The starting design is an antibody Fv of 227 residues, modelled against the CRISPR type III-B/RAMP module-associated protein Cmr5 from Ignavibacteria. Its heavy-chain CDR-H3 lies against the target's helices and an adjoining loop, with the light chain alongside. Every structure and every effect on binding described here is computed, not measured.

Target sequence: MNKKVNQQIPKALEAIKTSKMANDDNIVDKEFKGYIASMGASIIQSGLIATLAFYSNEQSQAKKRLNLLRAIMLLIDSTSDKELLNYVLSNTNNGTNKIEIDKFEKNISTSLVALKLALRTFKQKEL

Starting design: VH: EVQLQESGAELVRPGTSVKMSCKAAGYDFAYHYIGWVKQRPGHGLEWIGDIYPGSGDANYNEKFKGKATLTADTSSSTAYMQLSSLTSEDSALYYCARARWAIKEVLAYWGQGTLVTVSA VL: DIVMTQSPASLSASVGETVTITCRASENVDFFLTWYQQKQGKSPQLLVYNAKTLFEGVPSRFSGSGSGTQFSLKINSLQPEDFGSYYCQHYHSEPYTFGTGTKLEIK

In silico complex, binder last:
């Protein structure tokens, strides 16, 4: 287990509540494990910007995926008011700064693992 | 710059309905929650509900279910609230406010308010 | 509904003083608490969220503290522009209720 992941777990617990991935009774839908895995795979296969663009364009039934993006934003920069894709674009010269893109990929991948681990502490709900 | 411009004051009769608007500018309207808050003169603030404009999904304070209806039109960047079956207790100042993106319950940018007066 | 009770209901203080406003929740709200300032005839303005985090542009003389059921807003070195009403609001669960309010009057 990565030391950076362990350091993020307390913030990930808060982010799950604050983003409303967990409901008022601290219950999470089992779908979030799948959403985390799918996003992680897409970052590897298609890159960060393409993955965030895909997740940011989700229609009304993708509201749960948006809550995952909100939780990631809280882990990356809890003081920012920017939507996650726009945050990344504005800090990477619209995705052309490869050094900054690589930093974001690493940070967001760490956040996804921390969220996956933190989810284990919540009661799960079937679809 | 985030701006929310609410519709003008309303003088209405009991038993009627009123629909007020909240026009947004300076941000991507579809992706930020809009909350609605009631304030009566000399009283505190009450959370009415919120709406996610991109999906049209609304959440309501149970006290306002059946009283308030929240809608949004992303093509005009405008959120709406309709109040039905008006009584004197509905006389109040009504605010719309845009939440922070990652924390939908935290209302960061407020409109100027719409004054509703219910009078026989 | 979670009831949010503020004290004092009103308070008078002089410029330069330090004041503390309290907010009590009837149930645990963790850290999910905001503070708003409303000057006379104006819309509310966000001061603090997550109990302790200052919103962008808010002077550092403001600070929030507390968790669970007991919260405070402290204003160090009170300025004339701090006159107005202050409201807490929890957002732990729906409905997101506001506190009863505290009116701060400058002597």
């Amino acid at each position: 287990m990565n030391k950076k992941v362990n350091q993020q777990i307390p913030k990930a617990l808060e982010a799950i509540k604050t983003s409303k991935m967990a409901n008022d009774d601290n219950i999470v839908d089992k779908e979030f494990k799948g959403y985390i895995a799918s996003m992680g795979a897409s970052i590897i296969q298609s890159g960060l910007i393409a993955t965030l663009a895909f997740y940011s364009n989700e229609q009304s039934q993708a509201k749960k995926r948006l809550n995952l993006l909100r939780a990631i934003m809280l882990l990356i920069d809890s003081t920012s008011d920017k939507e996650l894709l726009n945050y990344v674009l504005s800090n990477t010269n619209n995705g052309t700064n490869k050094i900054e893109i690589d930093k974001f990929e690493k940070n967001i991948s760490t956040s996804l693992v921390a969220l996956k681990l933190a989810l284990r502490t919540f009661k799960q709900k079937e679809l | 710059e985030v701006q929310l411009q609410e519709s003008g004051a309303e003088l209405v009769r009991p038993g009627t309905s009123v629909k007020m608007s909240c026009k947004a500018a300076g941000y991507d309207f579809a992706y930020h929650y809009i909350g609605w808050v009631k304030q009566r003169p000399g009283h505190g603030l009450e959370w009415i509900g919120d709406i996610y404009p991109g999906s049209g999904d609304a959440n309501y304070n149970e006290k306002f279910k059946g009283k308030a209806t929240l809608t949004a039109d992303t093509s005009s960047s405008t959120a709406y609230m309709q109040l039905s079956s008006l009584t004197s207790e509905d006389s109040a100042l009504y605010y719309c406010a845009r939440a922070r993106w990652a924390i939908k319950e935290v209302l960061a940018y407020w409109g100027q308010g719409t004054l509703v007066t219910v009078s026989a | 509904d979670i009831v949010m009770t503020q004290s004092p209901a009103s308070l008078s203080a002089s410029v330069g003083e330090t004041v503390t406003i309290t907010c009590r929740a009837s149930e645990n709200v963790d850290f999910f608490l905001t503070w708003y300032q409303q000057k006379q005839g104006k819309s509310p303005q966000l001061l603090v969220y997550n109990a302790k985090t200052l919103f962008e542009g808010v002077p550092s003389r403001f600070s929030g503290s507390g968790s669970g059921t007991q919260f405070s807003l402290k204003i160090n070195s009170l300025q004339p522009e701090d006159f107005g009403s202050y409201y807490c609001q929890h957002y732990h669960s729906e409905p997101y209720t506001f506190g009863t309010g505290t009116k701060l009057e400058i002597k």

Numbering runs sequentially along each chain, not by an antibody scheme. Heavy-chain W101 nestles among target L69, R70, M73 and K82 to L84, while heavy-chain A102 and I103 cover target M73, L74 and T18. Heavy-chain R98 and R100 hold the target loop from S78 to D81. Light-chain F31 and F32 rest on the helix bearing target E14, K17 and T18. Each candidate is made from, and compared with, the best design so far, called the baseline.

What does heavy-chain R100Y + A102W do in CDR-H3? R100 hydrogen-bonds to the backbone of target S78, T79 and S80, and A102 sits against target M73 and L74. Predicted affinity falls sharply, and the model finds no reliable binding pose. Losing arginine's hydrogen bonds and crowding the alanine's site could each be responsible.

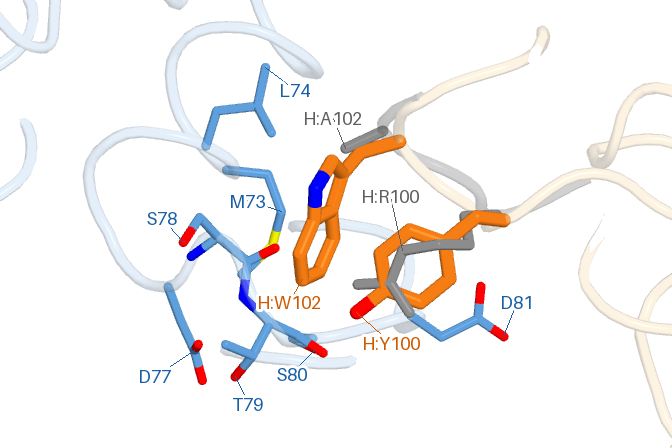
Heavy-chain R100Y + A102W laid onto the baseline's pose near target M73, L74 and D77 to D81, with old side chains gray, new ones orange and target residues blue. Here and below, any dashes link polar atoms that lie close in one sampled model; the text goes by what most predictions agree on, which may be fewer bonds.

How does heavy-chain Y33D fare, replacing a CDR-H1 tyrosine that only grazes target K63 and R70? Predicted affinity rises, and this candidate becomes the baseline. D33 forms a salt bridge with target R70, and heavy-chain W101 gains contact with target L66, although heavy-chain R100 loses its bond to target S78. A carboxylate probably suits this positively charged patch better than a loosely placed ring.

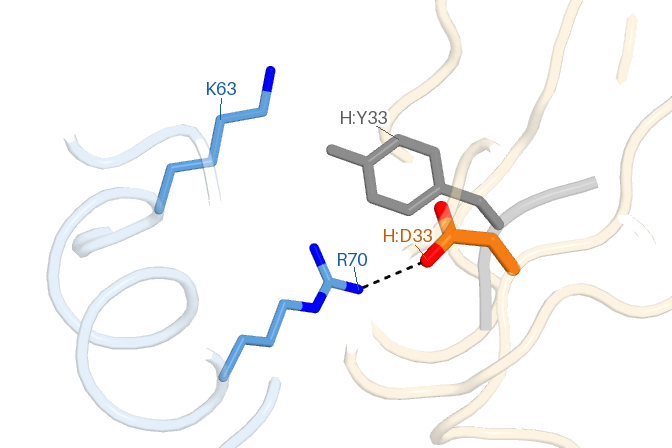
Heavy-chain Y33D with target K63 and R70.

What follows from heavy-chain Y31W + D33Y? In CDR-H1, Y31 leans on target E83, and D33 pairs with target R70. The result is a large fall in predicted affinity. W31 spreads over target S56, N57, E58, L66 and E83, but the R70 salt bridge is gone, as is a hydrogen bond from heavy-chain H32 to target D81. Undoing Y33D probably accounts for part of the loss, and the wider contact does not make up for it.

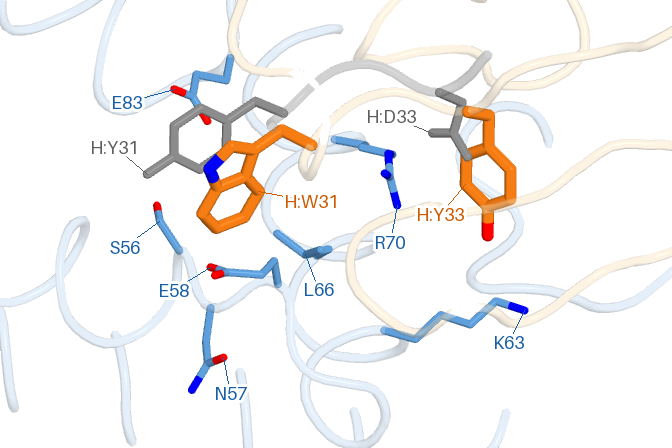
Heavy-chain Y31W + D33Y with target S56, N57, E58, K63, L66, R70 and E83.

What about heavy-chain D57L in CDR-H2, where the baseline's aspartate only brushes target K63? Predicted affinity stays about level, so the baseline stands. L57 makes no lasting contact with the target. The aspartate's charge apparently contributes little here, and leucine finds nothing to rest against.

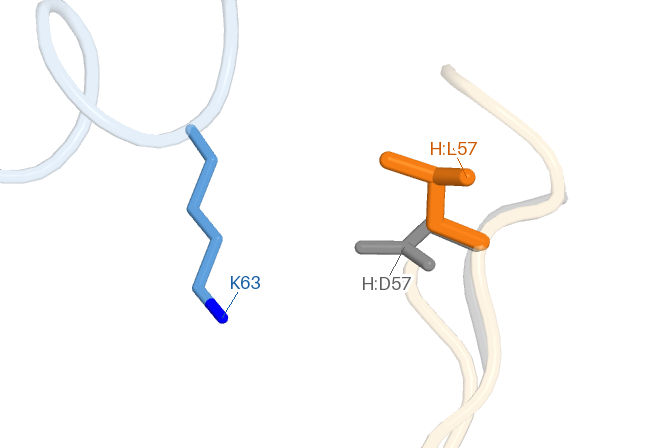
Heavy-chain D57L with target K63.

How does the design respond to heavy-chain A99Y + light-chain F31T? A99, in CDR-H3, just reaches target D81, and F31, in CDR-L1, lies against target E14. Predicted affinity falls steeply. Y99 adds no real contact, T31 hardly reaches E14, and heavy-chain W101 loses target L66. Heavy-chain K104 also comes close to target R70, a like charge. The tyrosine may distort CDR-H3 while the threonine gives up packing surface, but their effects cannot be separated.

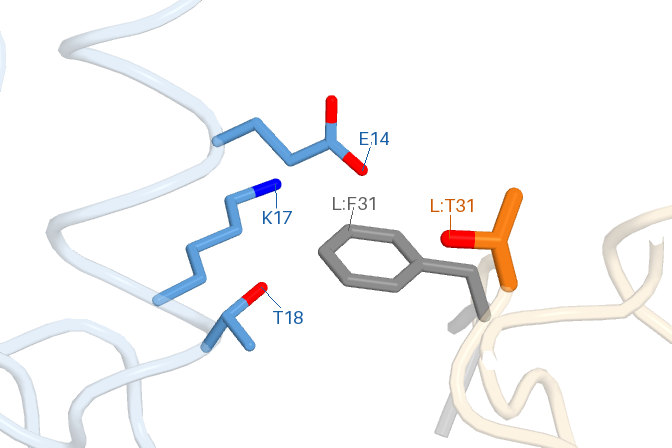
Light-chain F31T with target E14, K17 and T18.

What happens with heavy-chain D57Q + R100K? D57 skims target K63, while R100 hydrogen-bonds to the backbone of target T79 and S80. This candidate's predicted affinity falls. Q57 has no stable contact, K100 keeps only the bond to S80, and heavy-chain H32 loses its bond to target D81. Since position 57 tolerated leucine, the lysine is the likelier cause: it keeps the charge but lacks arginine's broad fan of hydrogen-bond donors.

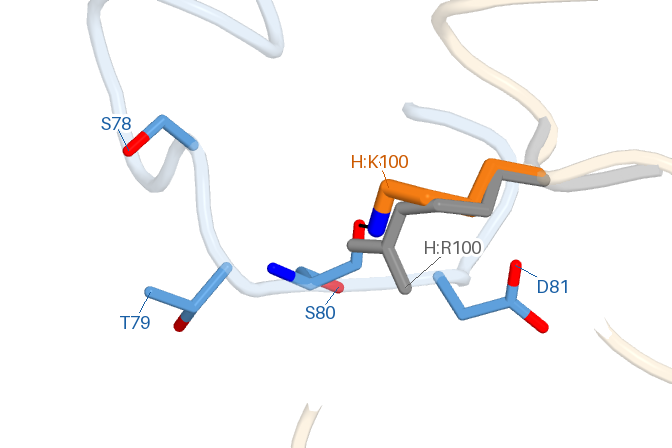
Heavy-chain R100K with target S78 to D81.

And heavy-chain R100S alone, at the same contact with the backbone of target T79 and S80? A steep fall in predicted affinity follows. Serine merely grazes target D81, and heavy-chain Y31 and H32 lose their holds on target E83 and D81. A new salt bridge between heavy-chain E105 and target K20 does not compensate. Serine is presumably too short to secure the target's loop.

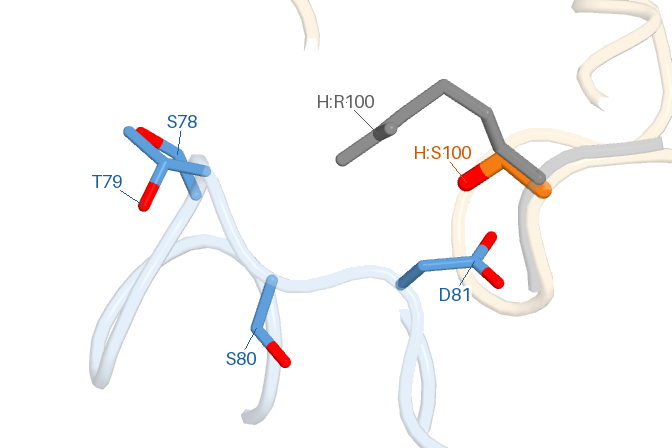
Heavy-chain R100S with target S78 to D81.

What comes of heavy-chain H32N, at the CDR-H1 histidine that hydrogen-bonds to the backbone of target D81? Predicted affinity hardly moves, and the baseline is kept. N32 loses that bond, while heavy-chain R100 regains its bond to target S78. Either the two changes offset each other or the histidine's bond is worth little.

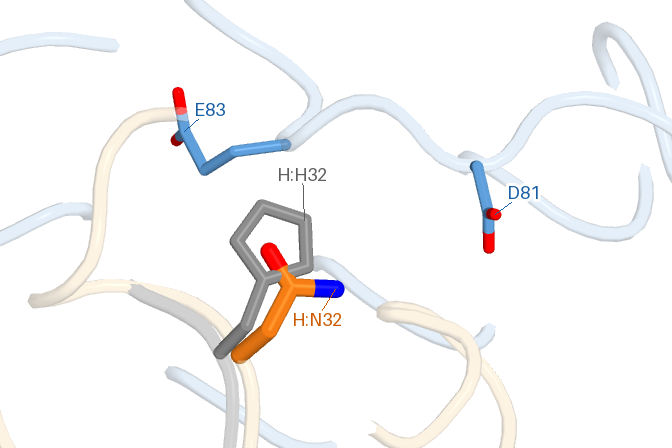
Heavy-chain H32N with target D81 and E83.

What is the effect of heavy-chain Y52F, which removes the hydroxyl from a CDR-H2 ring resting on target L66? There is no clear change in predicted affinity, and the substitution is not adopted. F52 rests on L66 too, suggesting that the ring supplies the useful contact and the hydroxyl is dispensable.

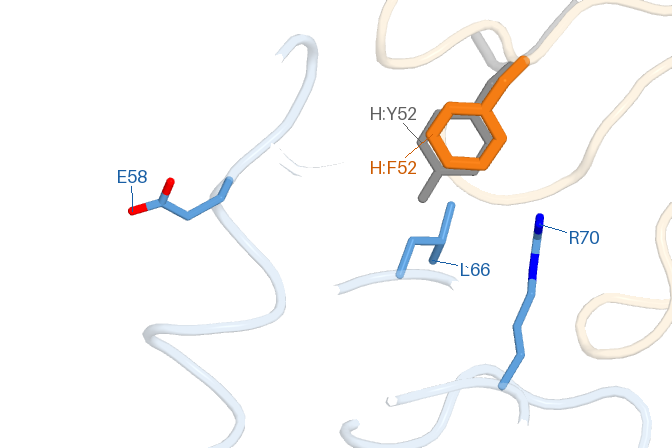
Heavy-chain Y52F with target E58, L66 and R70.

How does heavy-chain A102L play out, where alanine meets the hydrophobic target residues M73 and L74? Predicted affinity falls a long way, and no dependable pose emerges. Leucine matches the chemistry of this patch, so size is the likely problem. A gap that fits only a methyl group would also be consistent with the earlier candidate carrying tryptophan here.

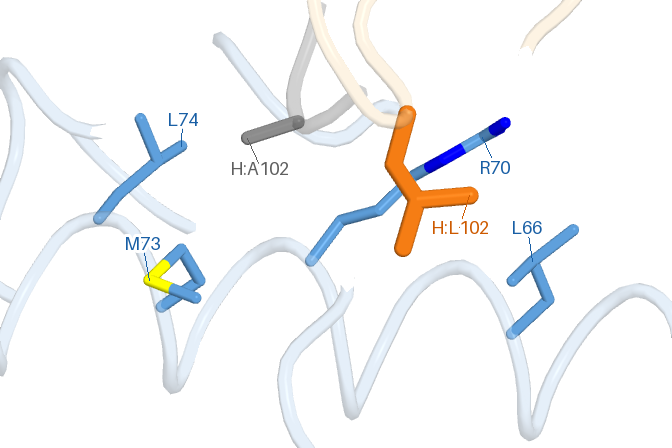
Heavy-chain A102L laid onto the baseline's pose near target L66, R70, M73 and L74.

What does heavy-chain Y52W make of the tyrosine's contact with target L66? It brings a large fall in predicted affinity. W52 still lies on L66, but heavy-chain Y31 and H32 lose their contacts with target E83 and D81. Given that phenylalanine was tolerated, the larger double ring probably nudges neighbouring CDR-H1 out of position.

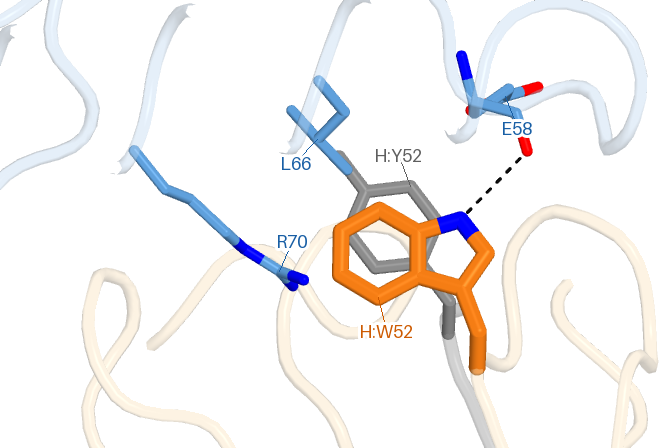
Heavy-chain Y52W with target E58, L66 and R70.

What about heavy-chain I103S, at the CDR-H3 isoleucine that spans target T18 and L74? Predicted affinity falls. S103 loses L74 and scarcely reaches T18, and the bond from heavy-chain H32 to target D81 disappears. A small polar side chain likely leaves uncovered the nonpolar surface that isoleucine buried.

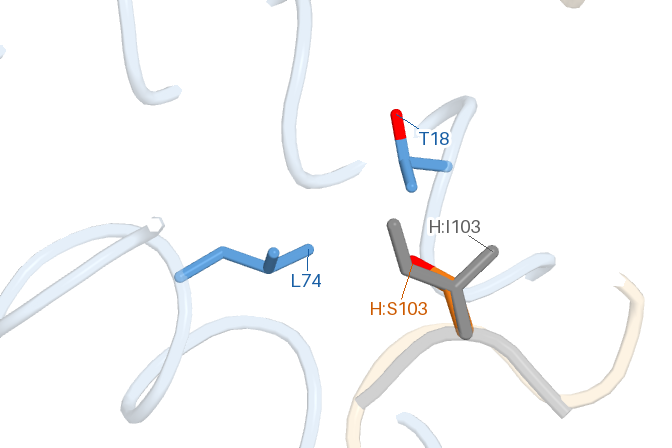
Heavy-chain I103S with target T18 and L74.

How does heavy-chain A99V + light-chain F31L compare? A99 lies at the fringe of target D81, and F31 presses on target E14. Here predicted affinity falls. V99 gains nothing, L31 makes only slight contact with E14, and heavy-chain W101 loses target L66, as it did when these positions held tyrosine and threonine. Bulk at 99, loss of the ring at 31, or both may be to blame.

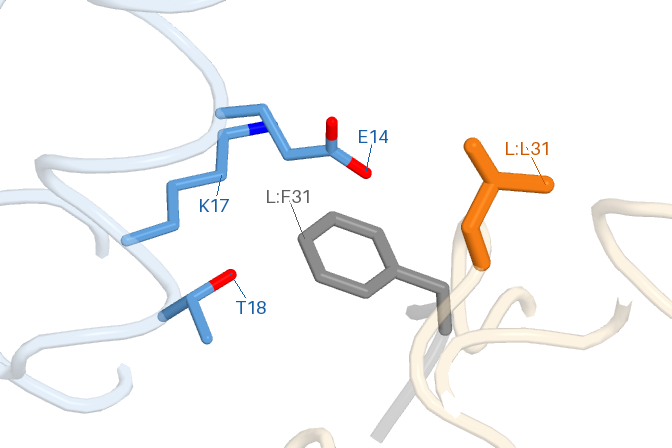
Light-chain F31L with target E14, K17 and T18.

What results from heavy-chain D33Y + light-chain F32W? D33 forms the salt bridge with target R70, and F32, in CDR-L1, lies across target K17 and T18. Predicted affinity falls heavily, with no trustworthy pose to inspect. Losing the salt bridge probably contributes. However, the starting design has a defined pose with Y33 and differs from this candidate only at light-chain 32, which suggests that tryptophan fits poorly there.

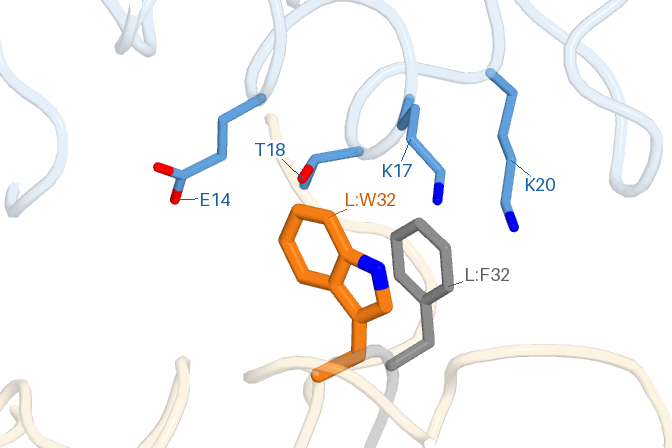
Light-chain F32W with target E14, K17, T18 and K20.

What does heavy-chain D57E do, lengthening the acidic side chain that just reaches target K63? Predicted affinity is essentially unchanged, leaving the baseline in place. E57 lies more fully against K63, to no evident benefit. As with leucine, the result suggests a position at the edge of the interface with little influence.

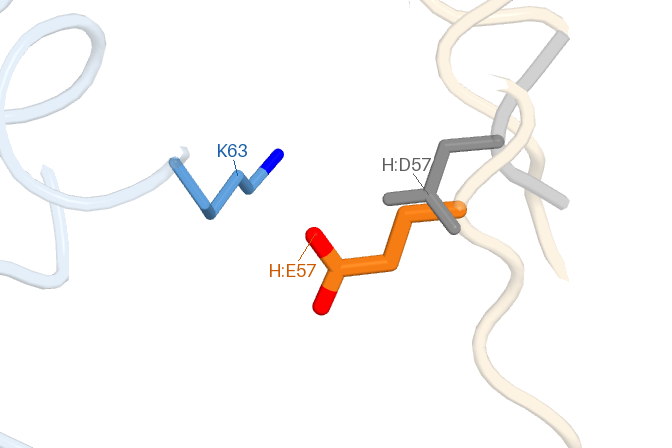
Heavy-chain D57E with target K63.

How does heavy-chain Y31F + H32Y fare in CDR-H1? Y31 rests on target E83, and H32 hydrogen-bonds to the backbone of target D81. Predicted affinity rises, and both substitutions enter the baseline. F31 contacts target E58 as well as E83, and Y32 keeps the bond to D81. The two rings may fit this surface more snugly, but neither substitution appears alone, so the gain belongs to the pair.

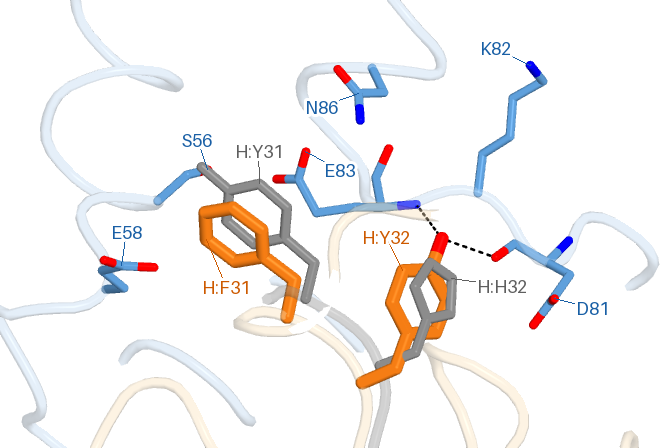
Heavy-chain Y31F + H32Y with target S56, E58, D81, K82, E83 and N86.

What happens with light-chain T53K, at a CDR-L2 threonine with no regular target contact? Predicted affinity holds about steady, and the substitution is not carried forward. K53 just brushes target S78, and heavy-chain Y32 settles against target D81. The lysine finds no charged partner and probably remains mostly in solvent.

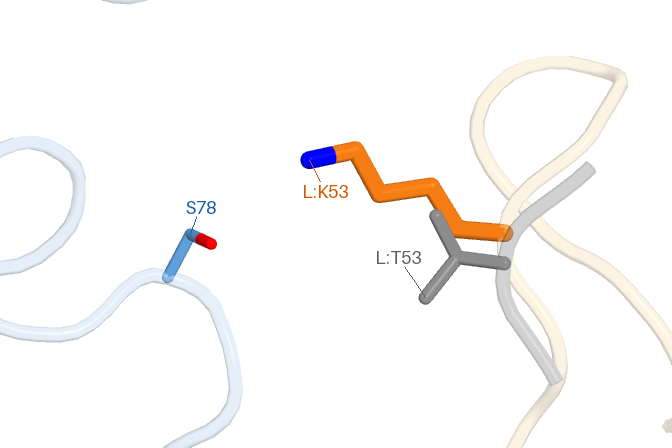
Light-chain T53K with target S78.

The best design overall carries heavy-chain Y31F + H32Y + Y33D, all in CDR-H1. Its predicted affinity is far above that of the starting design, and its interface is modelled with confidence.

Final design: VH: EVQLQESGAELVRPGTSVKMSCKAAGYDFAFYDIGWVKQRPGHGLEWIGDIYPGSGDANYNEKFKGKATLTADTSSSTAYMQLSSLTSEDSALYYCARARWAIKEVLAYWGQGTLVTVSA VL: DIVMTQSPASLSASVGETVTITCRASENVDFFLTWYQQKQGKSPQLLVYNAKTLFEGVPSRFSGSGSGTQFSLKINSLQPEDFGSYYCQHYHSEPYTFGTGTKLEIK

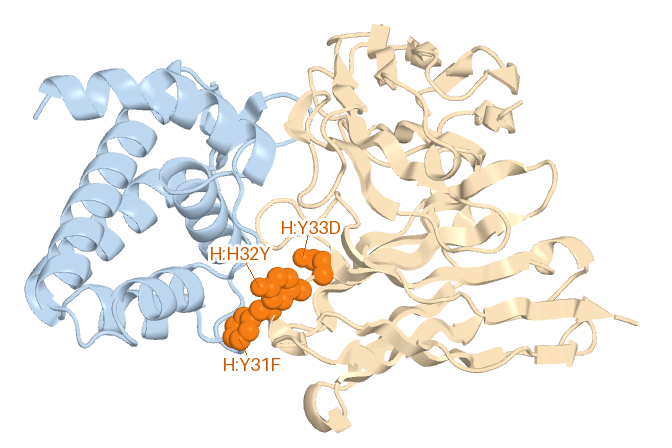
The whole final complex, with the target pale blue, the binder pale orange and the side chains that differ from the start as orange spheres.

For this target, the predictions favor a closely fitted CDR-H3 supported by CDR-H1. Heavy-chain W101 sits at the centre, among target L66, L69, R70, M73 and K82 to L84, and heavy-chain R98 pairs with target D81, although neither binder residue was varied. Around them, the heavy chain does best with arginine at 100 to bond to the target's loop backbone, a small side chain at 102 against target M73 and L74, and a hydrophobic one at 103 over target T18 and L74.

The models also favor aspartate at heavy-chain 33 facing target R70, phenylalanine and tyrosine together at heavy-chain 31 and 32, and a single aromatic ring at heavy-chain 52 on target L66. Heavy-chain A99 and light-chain F31 and F32 are best retained, though they were changed only alongside other residues. Heavy-chain 57 and light-chain 53 appear tolerant, even though heavy-chain D57 forms a salt bridge with target K63 in the final model.

The changes to avoid are added bulk at heavy-chain 52 or 102, and probably light-chain 32, shorter side chains at heavy-chain 100 or 103, and loss of the negative charge opposite target R70.